Researcher: A binder for this PIN domain-containing protein has to cover nonpolar side chains on a helix and nearby strands while accommodating the charged and polar groups around them.

The target is: MSGVSLDAGALIAIERGDANVRALLREAVRRGLEVHVVPEVVAQVWRGGPRQARLAALLTARGVETPAYDVHAAREVGRLCGASATSDVVDAHVVWHARLHGHLVVTSDAGDLLAIDPDLRVVGV

The starting minibinder, 66 residues long, is: MSEEEQKIFSEAFDLIIANVNKDPKRVERLMKKAGKKRVKEVKDLIKKKKMKYLQEVIPIIDDFLS

How are its variants judged?

Modeller: Every structure and outcome here is a computed prediction, not a laboratory measurement. Each round is compared with the baseline, the best design so far.

Researcher: What do the binder replacements F9D and D14E do together?

Modeller: They are expected to hurt badly. Phe9 rests against target Ala23 and Glu27, and Asp14 forms a salt bridge with target Arg31; the variant has no reliable placement. A carboxylate near Glu27 may be repelled, but the two effects can't be separated.

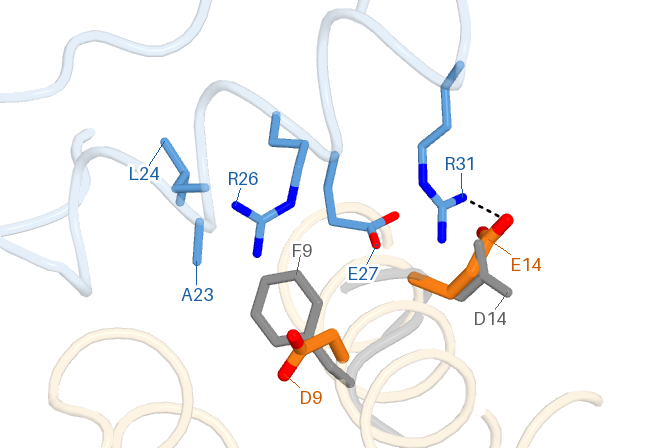
F9D and D14E near target Ala23, Glu27 and Arg31, with old side chains gray, new ones orange and target residues blue. The close-ups each come from a single predicted structure, whose polar contacts are dashed; the discussion ignores those that don't recur across predictions.

Researcher: And I17Q?

Modeller: That is expected to hurt. Ile17 touches the target's Met1, and with glutamine the docking becomes uncertain. A polar amide probably suits this nonpolar contact poorly.

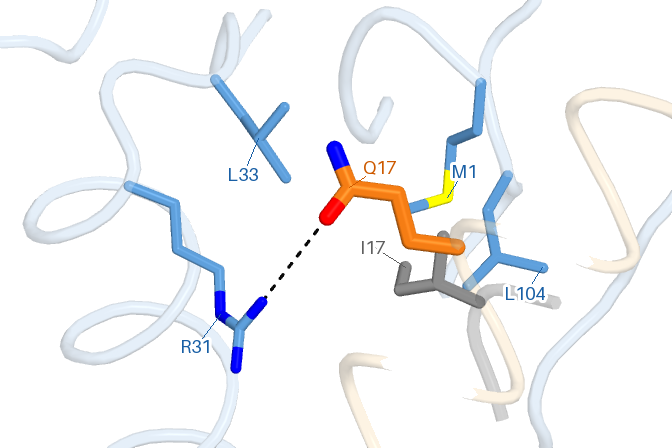
I17Q beside target Met1, Leu33 and Leu104.

Researcher: What about E11T with E56P?

Modeller: The pair is expected to help greatly and joins the baseline. Position 11 has no lasting target contact either way, and Pro56 gives up glutamate's faint touch on target Val122 and Val123. Elsewhere, binder Phe13, Met51 and Lys52 gain contacts with target Leu24, Asn20 and Gly124, respectively, while Ser10 loses its hydrogen bond to target Glu27. The benefit looks indirect, and neither replacement can take sole credit.

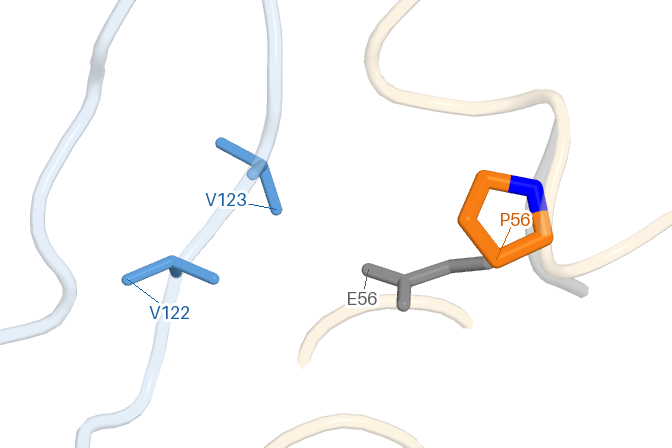
E56P near target Val122 and Val123.

Researcher: How does I16L fare?

Modeller: It is expected to help, and is carried forward. Both side chains lie against target Val123, so the contacts don't explain the gain; leucine's shape or greater helix preference may.

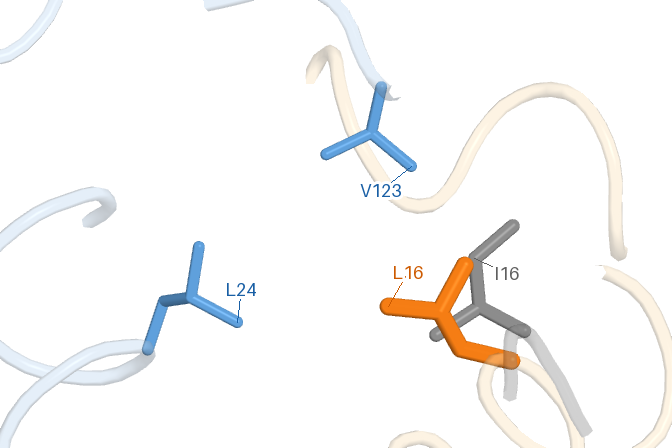
I16L beside target Leu24 and Val123.

Researcher: Then I17Y with K52W?

Modeller: This round is expected to hurt. Tyr17 trades the target's Met1 for packing with its Leu33 and Leu104 and hydrogen bonds to its Ser2 and Gly3 backbone. Trp52, however, loses lysine's contacts with target Gly124 and Val125, including a hydrogen bond to the Val125 backbone. That loss may outweigh the gains.

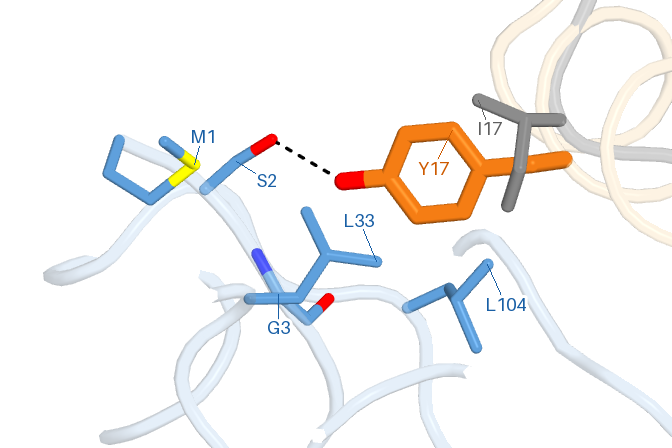
I17Y among target Met1, Ser2, Gly3, Leu33 and Leu104.

Researcher: What does S10K do?

Modeller: Little change is expected, so serine stays. Lysine keeps the backbone hydrogen bond to target Arg31 but loses the side-chain one. It lies along target Glu27 and Arg30, where added packing may be offset by repulsion from the arginine.

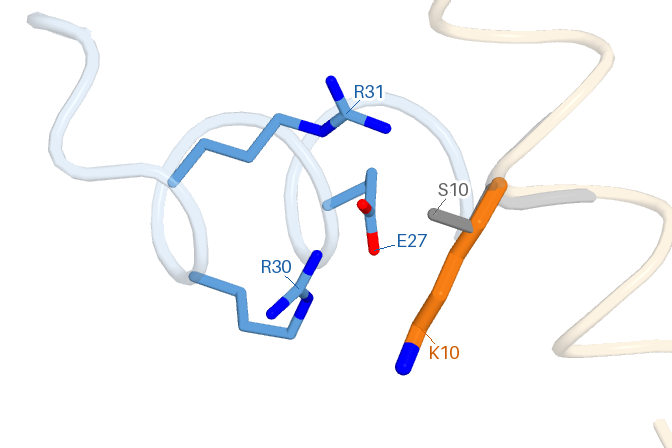
S10K beside target Glu27, Arg30 and Arg31.

Researcher: And F13R together with Y53F?

Modeller: They are expected to hurt severely. In the baseline, Phe13 nestles among target Leu24, Glu27, Ala28, Arg31 and Leu33, while Tyr53 covers target Asn20, Leu24, Val123 and Val125. With both replaced, no dependable complex emerges.

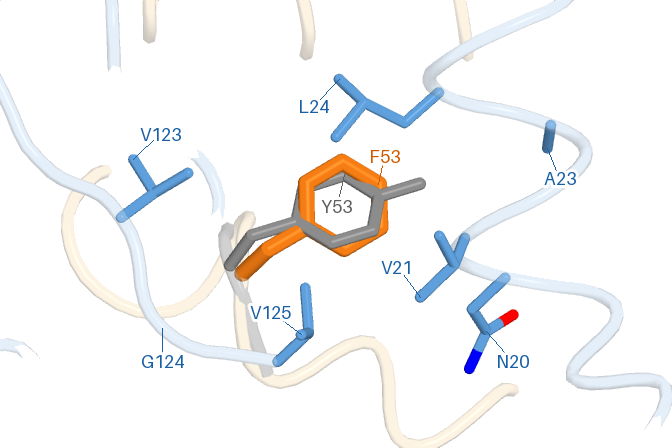
Y53F laid onto the earlier design's pose, near target Asn20, Leu24 and Val123.

Researcher: What about Y53F alone?

Modeller: It is expected to make little difference, and tyrosine stays. The hydroxyl's bonds to the backbone of target Asn20 and Leu24 disappear, but the ring still covers both residues and Val123. That points to F13R in the previous round, probably because it pushes a charge into a largely nonpolar patch.

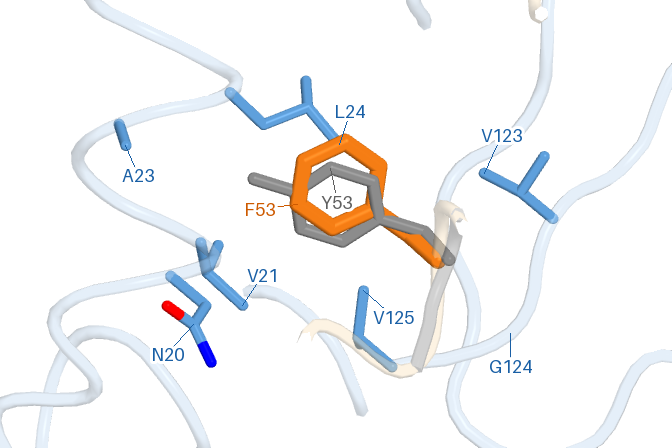
Y53F against target Asn20, Leu24 and Val123.

Researcher: How do S10D and I17M compare with the baseline?

Modeller: Together they are expected to hurt a great deal. Asp10 forms salt bridges with target Arg30 and Arg31 but sits near the negative Glu27, and Met17 adds target Leu104 to the Met1 contact. Meanwhile, binder Phe9 and Phe13 lose target Ala23 and Ala28, respectively. Repulsion or disturbed ring packing could be responsible.

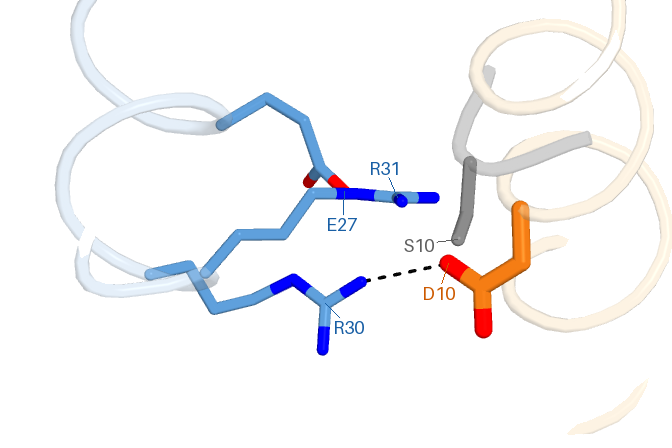
S10D near target Glu27, Arg30 and Arg31.

Researcher: And V20A with Y53I?

Modeller: These are also expected to hurt badly. Ala20 still reaches target Leu104. Ile53 keeps target Leu24 and Val123 but loses Asn20, Val125 and the backbone pairing with Gly124. A short, branched side chain may be a poor substitute for the ring, though alanine could contribute too.

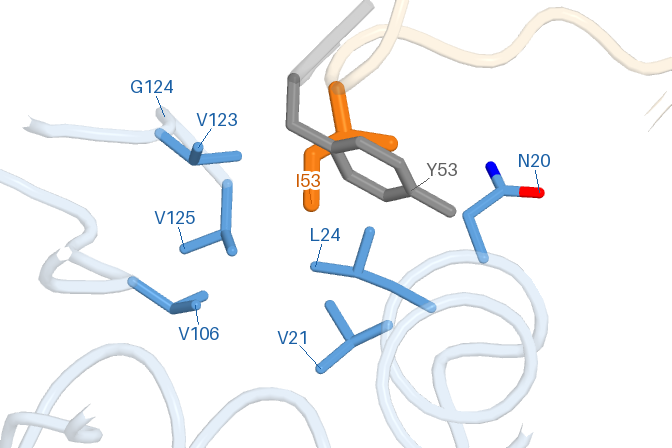
Y53I among target Asn20, Leu24, Val123 and Gly124.

Researcher: What happens with Q6E?

Modeller: It is expected to be neutral and isn't kept. Gln6 hydrogen-bonds to target Glu27, whereas glutamate finds no stable partner, so that bond seems dispensable.

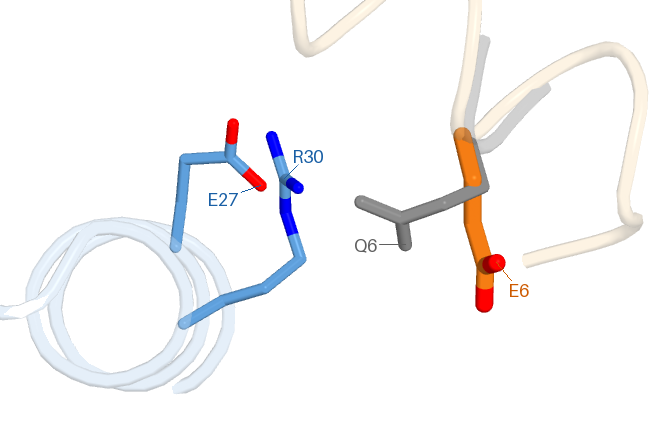
Q6E near target Glu27 and Arg30.

Researcher: And M51A?

Modeller: No real change is expected, so methionine remains. Alanine still touches target Asn20, although binder Lys50 loses its backbone hydrogen bond there. This loop position apparently doesn't need a long side chain.

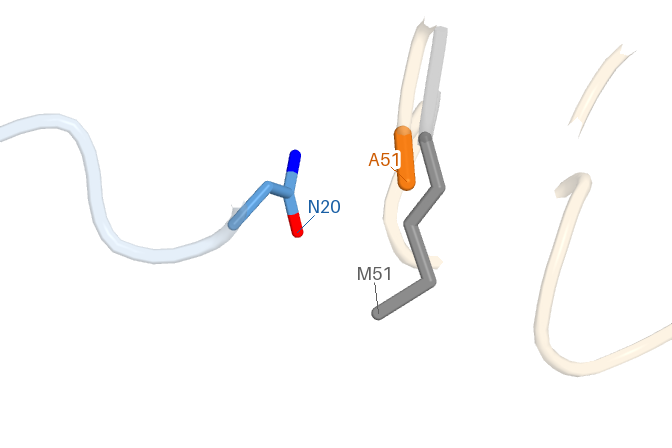
M51A beside target Asn20.

Researcher: How about V20W?

Modeller: That replacement is expected to hurt. Valine contacts target Leu104; tryptophan also reaches the target's Met1, Gly102, His103 and Arg121. Yet binder Asn21 loses its hydrogen bond to Arg121, and Tyr53 loses target Val125. The bulky ring may unsettle the fit even as it touches more.

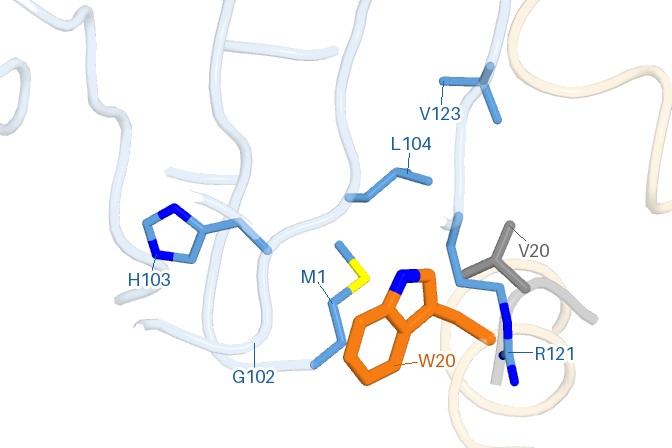
V20W among target Met1, His103, Leu104 and Arg121.

Researcher: What does D14G do?

Modeller: It is expected to leave things about level, and isn't adopted. The salt bridge to target Arg31 dwindles to a glancing contact, while binder Phe9 gains target Leu24. Salt bridges often yield little because water competes for both charges, which may apply here.

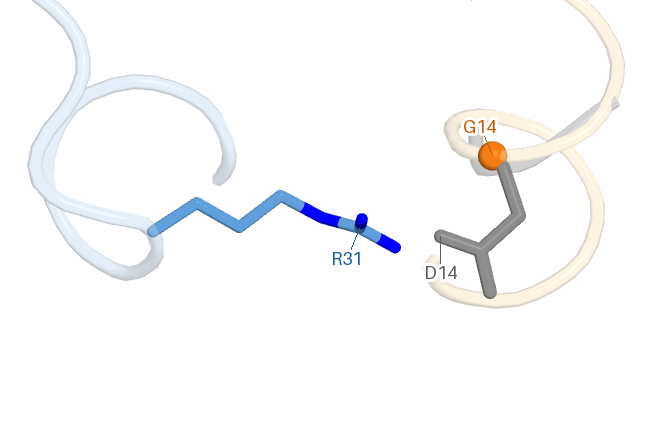
D14G beside target Arg31.

Researcher: And L16T with Y53Q?

Modeller: The combination is expected to hurt. Thr16 only grazes target Val123. Gln53 keeps target Asn20 and Val123 but loses Leu24, Val125 and tyrosine's hydrogen bonds. Both reduce nonpolar coverage, so either could be responsible.

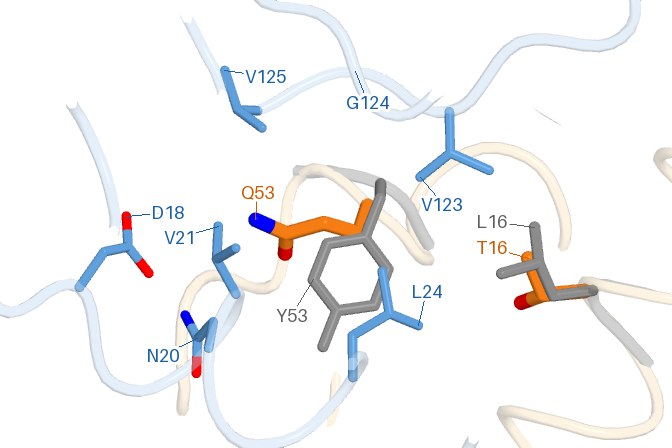
Y53Q and L16T near target Asn20, Leu24, Val123 and Val125.

Researcher: What about M1D with M51G?

Modeller: They are expected to hurt severely. The binder's Met1 only brushes target Ala23, and aspartate makes no lasting contact. Gly51 nearly loses target Asn20, binder Lys50 loses its hydrogen bond to it, and Lys52 leaves target Gly124. Since alanine is tolerated at 51, glycine may loosen the loop, but M1D can't be excluded.

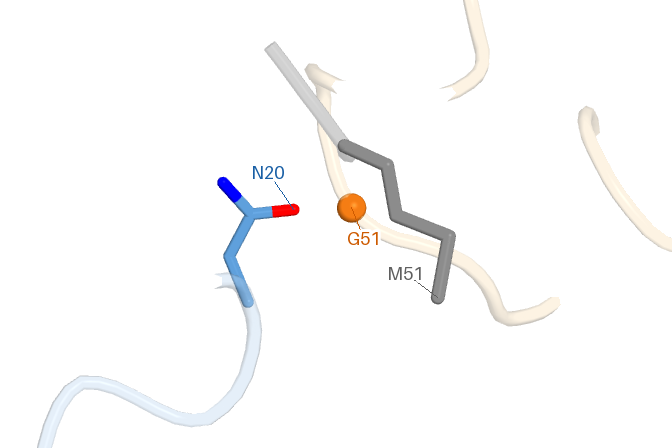
M51G near target Asn20.

Researcher: Which design ranks best overall?

Modeller: The one carrying E11T, I16L and E56P, which is predicted to be far better than the start, with a confidently modelled interface.

Its sequence is: MSEEEQKIFSTAFDLLIANVNKDPKRVERLMKKAGKKRVKEVKDLIKKKKMKYLQPVIPIIDDFLS

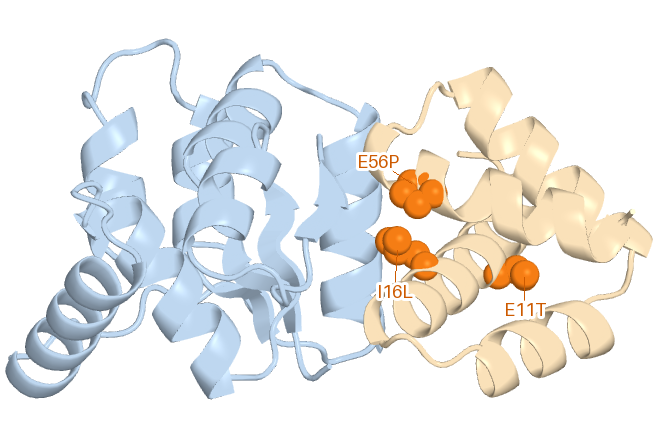
The final complex, with the target pale blue, the binder pale orange and the side chains of Thr11, Leu16 and Pro56 as orange spheres.

Researcher: So what does this target want from a binder?

Modeller: The predictions favor a nonpolar core of contacts: binder Phe13 against the target helix around Leu24 and Ala28, Phe9 alongside, and tyrosine or phenylalanine at 53 spanning target Asn20, Leu24 and Val123. Around these they favor moderately sized aliphatic side chains, with Leu16, Ile17 and Val20 meeting the target's Val123, Met1 and Leu104, respectively. Lys52 holds the target's C-terminal end, and Thr11 and Pro56 are favored as a pair despite lacking steady contacts.

The side-chain polar bonds at binder positions 6, 10 and 14 each appear negotiable. The predictions disfavor arginine at 13, glutamine at 17 and tryptophan at 20. On the weaker evidence of paired replacements, they also caution against aspartate at 9 or 10, glycine at 51, tryptophan at 52 and losing the ring at 53.